Interviewer: The target is the quinol monooxygenase YgiN from Rubritalea, or possibly one domain of it: MHVVATIIAKPESIDLVESELKKFIAPTLKEEGCIAYDLHRDNNNPATFVFYEEWSSKDLLDKHLQSPHLTAGLAAMDGHLESVVVLELTKY

The starting binder is a nanobody: QLQLQESGPGLVKPSETLSLTCTVSGGSSDTRFNNSGWIRQPPGKGLEWIGHIDSGGRPYYNPSLENRVTISVDTSKNQFSLKLSSVTAADTAVYYCARLGLDRITGELTFVRGQGTLVTVSS

Computed backbone of the complex, before any changes:
């Protein structure tokens, strides 16, 4: 299952959000069901970050979204985000 | 509109159990999951995750708290609770309850916390 997560930081918080999102990578790659977990930034909009992800199942994605490291990072970024949108995708 | 409010004693003696309740009110429709949990901020330090319960009732606790944590849900009262046993001065912090939800339609992931309550561990 493919996933695209788009995170938009508040303009004053870009560096904090970048730092926190990078911390997700190593522990997420060790999670059961994580096939791909790649962080990107929009070259034309530095406040927009994108995770390109692949998970073996919806249940394991849901476990990830509720994981300790994701929860800790979201708590650290509280008040610094405009939005976080997670799209679950079917590949054609 | 989802709102969270912490309640409980602001002063706890060392070695006793810290006990807090979070009351949930407002918007709870169209979420795929909601986990309910607790974070804290010790004086002069960053936020620390304590633990949460996922929508299926499975608990997840910060390993650094050494099984001192219990989080419980009372759906009949729209409440969830924190018990932290054997407290020391290191457990003095502002405690926040929090909810993480994923909107079923838009895919928006929303983190909401209460205003926080200071708990001091002191003789």
């Amino acid at each position: 299952m493919h996933v695209v997560a788009t995170i938009i930081a508040k303009p004053e918080s870009i560096d904090l959000v970048e730092s926190e999102l990078k911390k997700f990578i190593a522990p997420t790659l060790k999670e059961e069901g994580c096939i791909a977990y790649d962080l990107h930034r929009d070259n034309n909009n530095p406040a927009t970050f994108v995770f390109y992800e692949e998970w073996s199942s919806k249940d394991l994605l849901d476990k990830h979204l509720q994981s300790p490291h994701l929860t800790a990072g979201l708590a650290a970024m509280d008040g610094h985000l405009e939005s976080v949108v997670v799209l679950e995708l079917t590949k054609y | 509109q989802l709102q969270l409010q912490e309640s409980g004693p602001g002063l706890v003696k060392p070695s006793e159990t810290l006990s807090l309740t979070c009351t949930v009110s407002g918007g709870s429709s169209d979420t795929r999951f909601n986990n309910s949990g607790w974070i804290r901020q010790p004086p002069g330090k960053g936020l620390e995750w304590i633990g949460h319960i996922d929508s299926g009732g499975r608990p997840y606790y910060n390993p650094s708290l050494e099984n001192r944590v219990t989080i419980s849900v009372d759906t009949s009262k729209n409440q969830f609770s924190l018990k932290l046993s054997s407290v020391t001065a290191a457990d003095t912090a502002v405690y926040y309850c929090a909810r993480l939800g994923l909107d079923r339609i838009t895919g928006e992931l929303t983190f909401v916390r209460g205003q926080g309550t200071l708990v001091t561990v002191s003789s």

Where do they meet?

Designer: The binder's CDR1, CDR2 and framework cover a largely helical stretch of the target from Lys58 to Asp78, while CDR3 pairs with a target strand at Val84 and Val86. Numbering runs sequentially along each chain, without an antibody scheme. All structures and binding changes here are computed predictions, not measurements. Each step is compared with the reference, the best design so far.

Interviewer: Might a binder with methionine in place of Glu108 and aspartate in place of Phe111 be expected to bind more poorly?

Designer: Yes, far poorer binding is expected. In the reference, Glu108 only grazes the target, while Phe111 rests against target Ala75 and Asp78. The variant cannot be placed reliably. Repulsion between the new aspartate and target Asp78 is plausible, but the two edits cannot be separated.

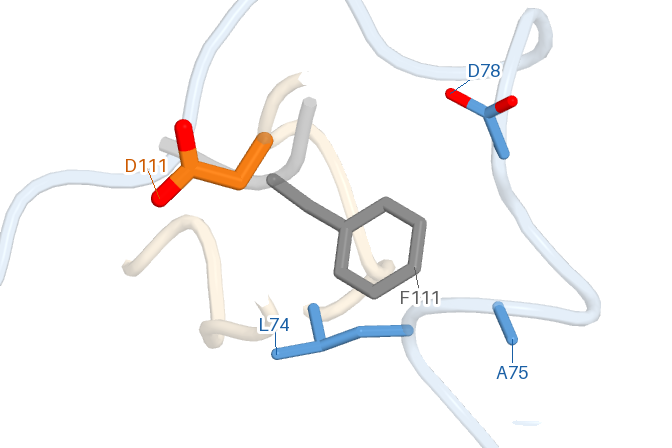
Aspartate in place of Phe111, laid onto the reference pose, with the old side chain gray, the new one orange, and target Leu74, Ala75 and Asp78 blue. Dashes in these pictures mark polar contacts in a single prediction; only those that persist from model to model count as bonds in the text.

Interviewer: Does the variant with serine in place of Gly107 bind more tightly than the reference?

Designer: No, about as tightly, by prediction. Both versions of this CDR3 residue form a backbone hydrogen bond with target Val86, which needs no side chain. Elsewhere, binder Trp49 loses contact with target Ala72, and binder Arg58 leaves the like-charged target Lys63.

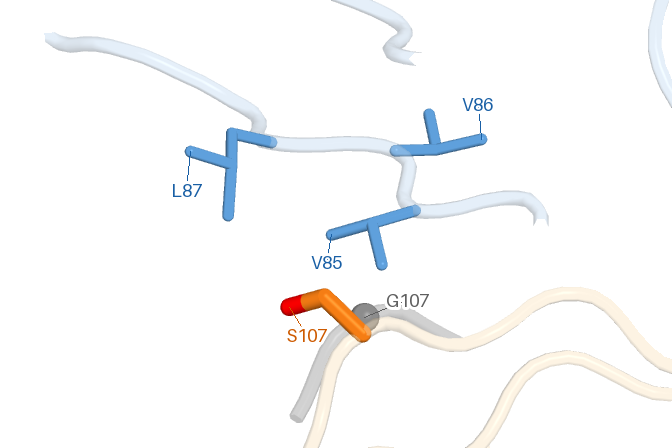
Serine in place of Gly107, beside target Val85, Val86 and Leu87.

Interviewer: Is leucine in place of Phe111 worth it?

Designer: Probably, yes. A large gain in binding is predicted, and this becomes the reference. Leu111 still touches target Asp78 but trades target Ala75 for Leu74, and binder Asn35 gains a hydrogen bond to target Thr71. The smaller hydrophobic side chain may let the binder settle better against the helix.

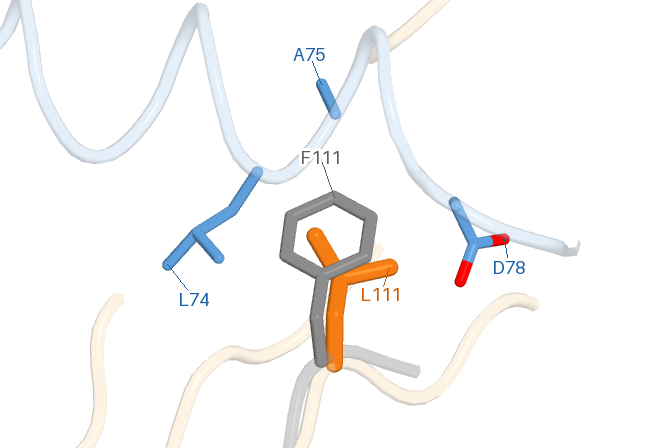
Leucine in place of Phe111, with target Leu74, Ala75 and Asp78.

Interviewer: Might alanine in place of Phe33, with serine in place of Asn35, weaken binding?

Designer: No; the variant is predicted to bind better, and both CDR1 edits join Leu111 in the reference. Phe33 lies against target Leu65 and Gln66; Ala33 touches those and target Asp62, perhaps because less bulk allows a closer approach. Ser35 gives up the hydrogen bond to target Thr71 and most contact with Gln66, and binder Leu111 eases off target Asp78. Neither edit can take the credit alone.

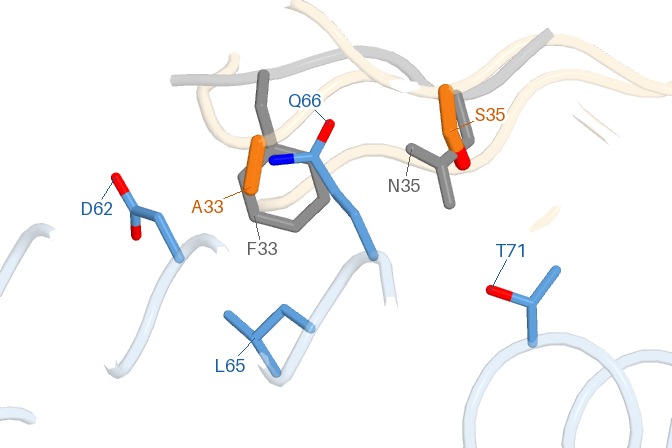
Alanine in place of Phe33 and serine in place of Asn35, with target Asp62, Leu65, Gln66 and Thr71.

Interviewer: Does leucine in place of Ser55, with asparagine in place of Leu109, tighten binding?

Designer: No, predicted binding is far weaker. Ser55 in CDR2 hydrogen-bonds to target Gln66, while Leu109 in CDR3 nestles against target Leu74 and Val84. The variant has no dependable pose. Losing a hydroxyl at one site or putting a polar amide into the hydrophobic patch at the other could be responsible.

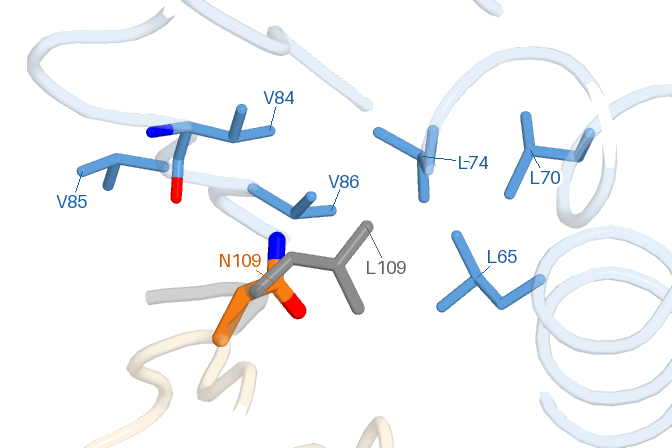
Asparagine in place of Leu109, laid onto the reference pose near target Leu65, Leu74 and Val84.

Interviewer: What about glycine in place of Asp54? Is that worthwhile?

Designer: Probably not; binding is predicted to fall sharply. Asp54 presses against target Gln66, which glycine hardly reaches. Binder Arg32 and Ala33 lose packing against target Asp62, and Ala33 against Gln66 too, although binder His52 and Leu109 gain contacts. A more flexible CDR2 may unsettle the neighbouring loop.

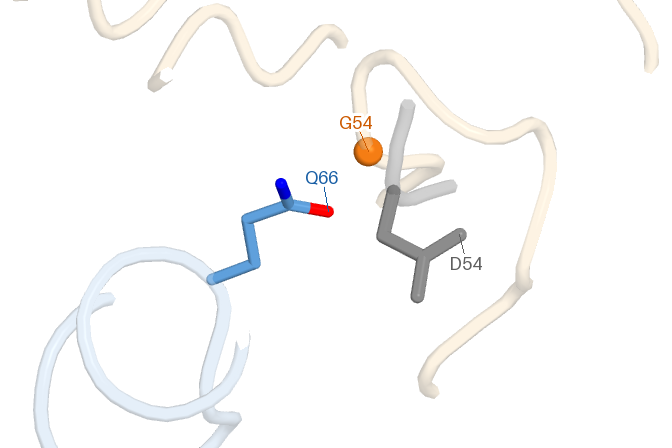
Glycine in place of Asp54, beside target Gln66.

Interviewer: Would you expect poorer binding with asparagine in place of Arg32?

Designer: Yes, much poorer binding is expected. Arg32 in CDR1 forms salt bridges with target Asp62 and Glu88, despite lying against the positive target Lys58. Asparagine is shorter and neutral and only skims the surface, so the lost bridges are the likely cause.

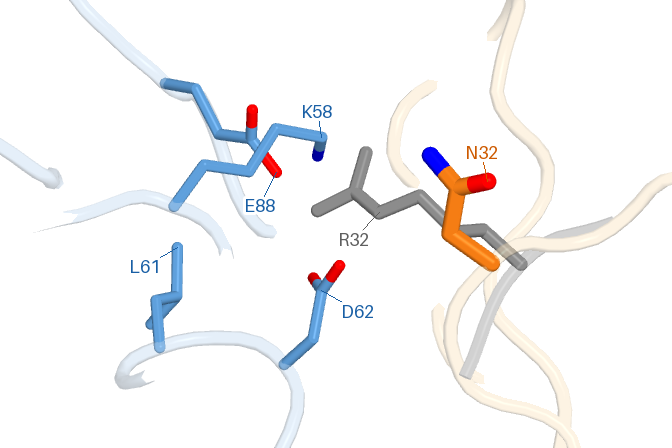
Asparagine in place of Arg32, with target Lys58, Asp62 and Glu88.

Interviewer: Does the binder hold more tightly with leucine in place of Asn34 and tyrosine in place of Asp54?

Designer: No, far less tightly, as modelled. In the reference, Asn34 brushes target Gln66 and Asp54 sits against it. No trustworthy arrangement emerges for the variant. Tyrosine may crowd that spot, though the leucine could also contribute.

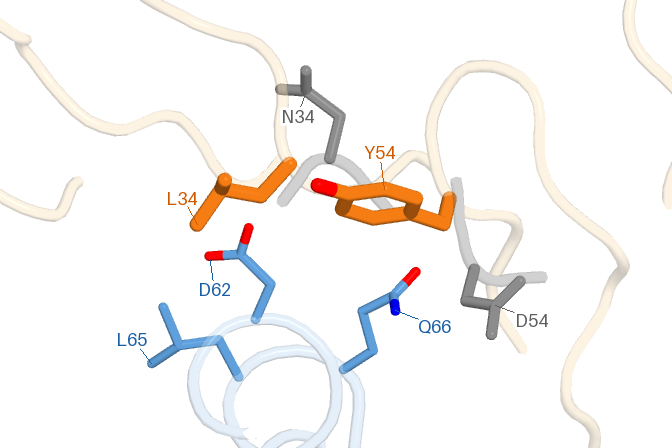
Leucine in place of Asn34 and tyrosine in place of Asp54, laid onto the reference pose by target Gln66.

Interviewer: Is histidine in place of Arg32 worth having?

Designer: Probably not; a steep fall in binding is predicted. His32 makes no lasting contact, so the bridges to target Asp62 and Glu88 disappear, and binder Ala33 also parts from Asp62. Like asparagine, histidine seems to lack the reach and steady positive charge this site favors.

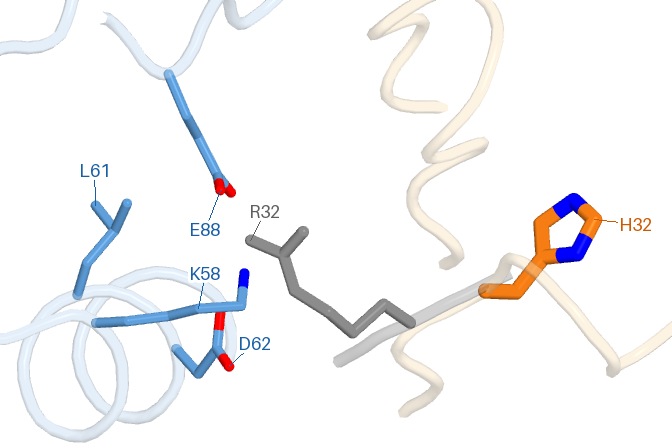
Histidine in place of Arg32, with target Lys58, Asp62 and Glu88.

Interviewer: Might isoleucine in place of Glu108 make binding poorer?

Designer: No; predicted binding is similar, and the reference stays. Glu108 grazes target Ser83, Val84 and Val85, and isoleucine grazes just the valines. With so little contact, swapping a charge for a hydrophobic group apparently matters little.

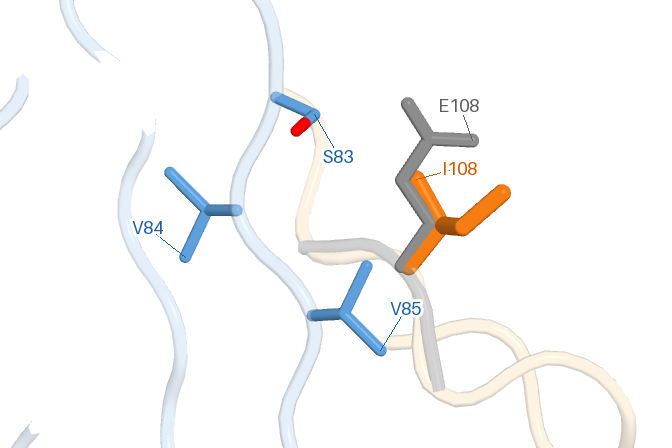
Isoleucine in place of Glu108, along target Ser83, Val84 and Val85.

Interviewer: Does leucine in place of Asp54, with valine in place of Leu109, give tighter binding?

Designer: No, computed binding is much weaker. Asp54 meets target Gln66 and Leu109 meets target Leu74 and Val84, but the variant's pose is too uncertain to compare. Valine may be too short for that patch, or losing the aspartate may be enough, as the glycine edit suggests.

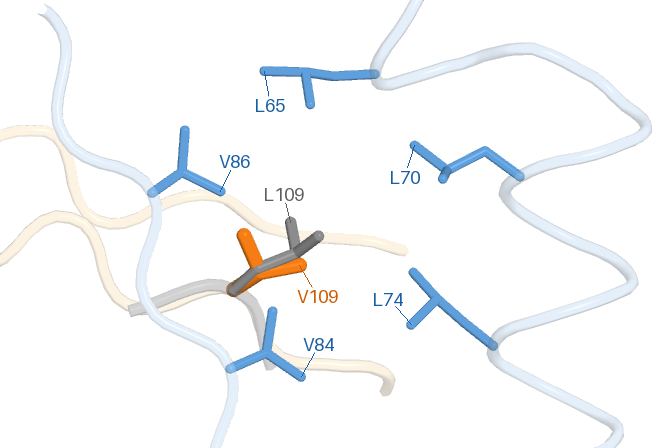
Valine in place of Leu109, laid onto the reference pose near target Leu65, Leu74 and Val84.

Interviewer: Consider glutamate in place of Asp54 and isoleucine in place of Leu111. Worth it?

Designer: Probably not; binding is predicted to drop a long way. Glu54 keeps the contact with target Gln66, and Ile111 leans on target Asp78, which Leu111 now only brushes. These contacts don't explain the loss, and either edit could cause it.

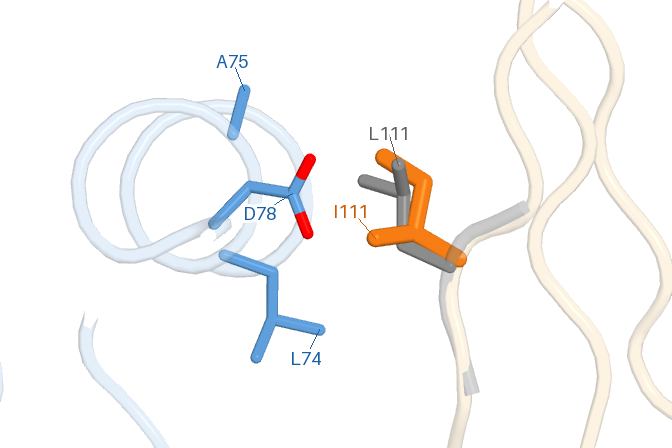
Isoleucine in place of Leu111, with target Leu74, Ala75 and Asp78.

Interviewer: Might the variant with valine in place of Glu108 bind more poorly?

Designer: No; similar binding is expected. Valine, like glutamate, only skims target Val84 and Val85. Binder Leu111 picks up contact with target Leu74, to no evident benefit.

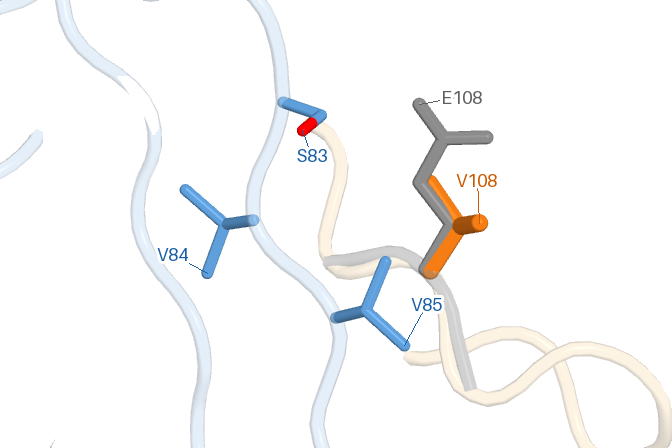
Valine in place of Glu108, along target Ser83, Val84 and Val85.

Interviewer: Is binding tighter with threonine in place of Ser35 and glutamine in place of Ser55?

Designer: No, it is predicted to be about as tight. Thr35 makes fuller contact with target Gln66 than serine does. Gln55 loses the side-chain hydrogen bond to that residue but keeps the one from its own backbone. The changes may offset each other, or the backbone bond may suffice.

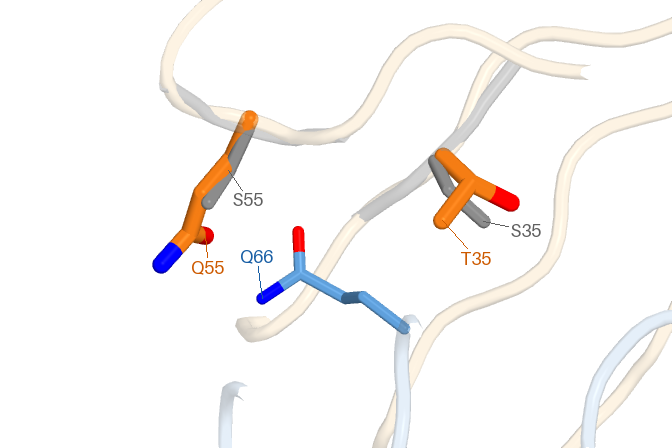
Threonine in place of Ser35 and glutamine in place of Ser55, around target Gln66.

Interviewer: Would tyrosine in place of Leu109 pay off?

Designer: Not for binding; no real change is expected. Tyrosine keeps leucine's contacts with target Leu74 and Val84, including the backbone hydrogen bond to Val84. It also touches target Leu65 and hydrogen-bonds to its backbone. The patch seems to have room for a ring, though leucine may already supply what matters.

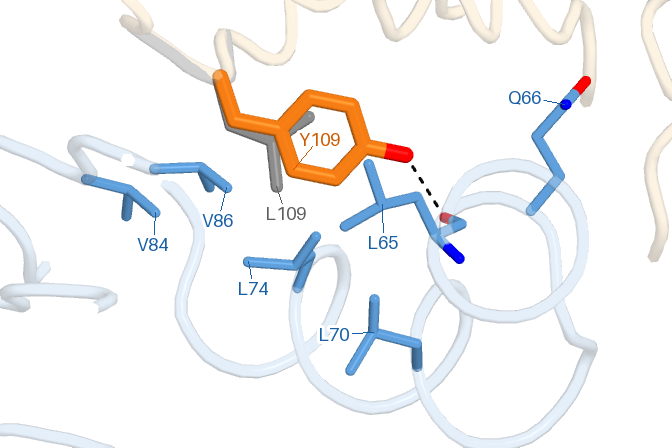
Tyrosine in place of Leu109, among target Leu65, Leu74 and Val84.

Interviewer: Might leucine in place of Gly107 be expected to hurt binding?

Designer: No; modelled binding is much the same. The backbone hydrogen bond with target Val86 persists, and the larger side chain finds no new contact, which fits the result with serine.

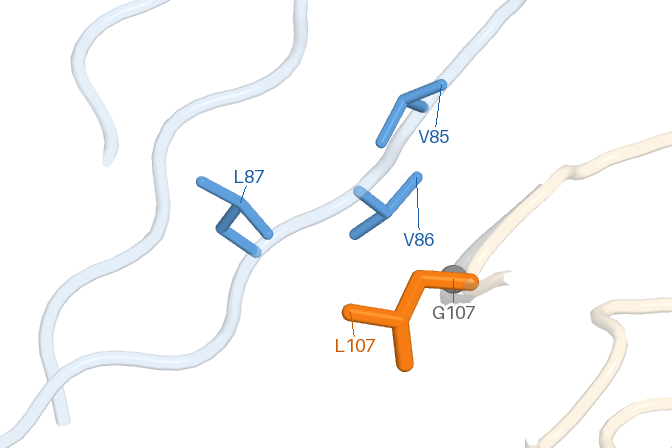
Leucine in place of Gly107, beside target Val85, Val86 and Leu87.

Interviewer: Does arginine in place of Gly107 make the binder grip more tightly?

Designer: No, just about as tightly, by prediction. Arginine keeps the backbone pairing with target Val86, adds a hydrogen bond to that backbone, touches target Leu87 and forms a salt bridge with target Glu88. The cost of ordering and desolvating a long side chain may cancel those gains.

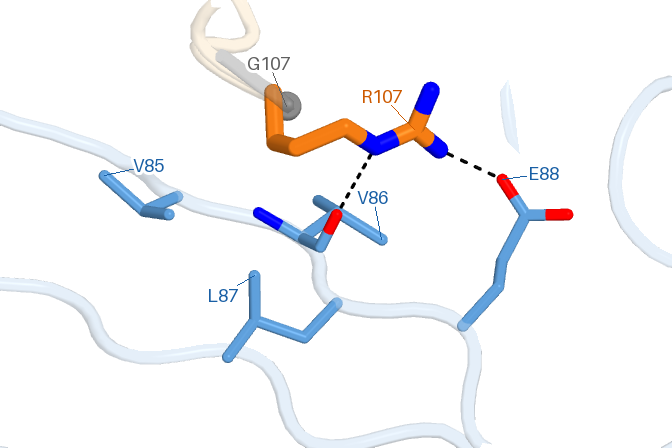
Arginine in place of Gly107, with target Val86, Leu87 and Glu88.

Interviewer: Is histidine in place of Ser55 a worthwhile edit?

Designer: Probably not; a large loss of binding is predicted. His55 has no stable contact, losing serine's backbone and side-chain hydrogen bonds to target Gln66. Binder Arg32 also loses its salt bridge to target Asp62, while binder Leu109 and Arg113 gain some packing. Since flexible glutamine is tolerated alongside Thr35, the rigid ring may fit badly and shift the binder.

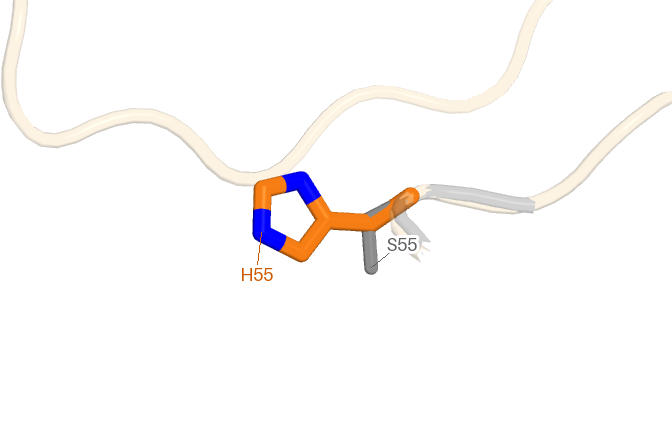
Histidine in place of Ser55, with the reference binder laid onto the new pose and no target residue close enough to draw.

Interviewer: Which design ranks best overall?

Designer: The one with alanine in place of Phe33, serine in place of Asn35 and leucine in place of Phe111. It is predicted to bind far better than the start, with a confidently modelled interface.

Its sequence is: QLQLQESGPGLVKPSETLSLTCTVSGGSSDTRANSSGWIRQPPGKGLEWIGHIDSGGRPYYNPSLENRVTISVDTSKNQFSLKLSSVTAADTAVYYCARLGLDRITGELTLVRGQGTLVTVSS

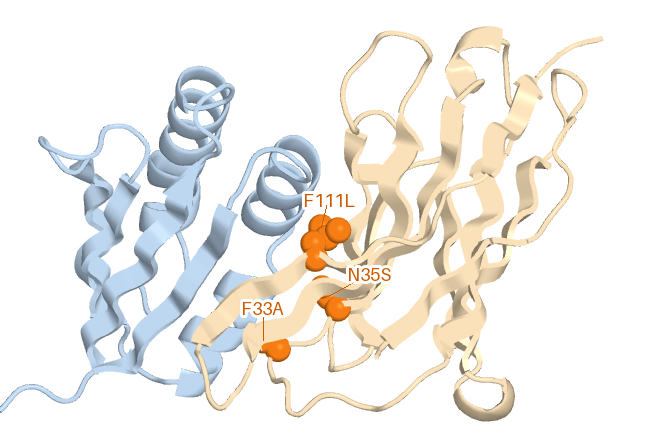
The whole final complex, with the target pale blue, the binder pale orange and side chains that differ from the start as orange spheres.

Interviewer: What does this target want from a binder?

Designer: The predictions favor a long, positive side chain at binder position 32, with arginine bridging target Asp62 and Glu88. Around target Gln66, they favor binder Asp54 and a residue at 55 that preserves its backbone hydrogen bond, as serine does. Small residues at binder positions 33 and 35 do well as a pair.

In CDR3, they favor leucine over phenylalanine at 111, leucine or tyrosine at 109 to cover target Leu74 and Val84, and backbone pairing with target Val84 and Val86. Binder positions 107 and 108 accept varied side chains without predicted gain, even when arginine at 107 adds contacts.

The binder edits to avoid are asparagine or histidine at 32, glycine at 54 and histidine at 55. The other replacements at 54, leucine at 34 or 55, asparagine or valine at 109, and aspartate or isoleucine at 111 are also suspect, though their predicted losses come only from paired edits.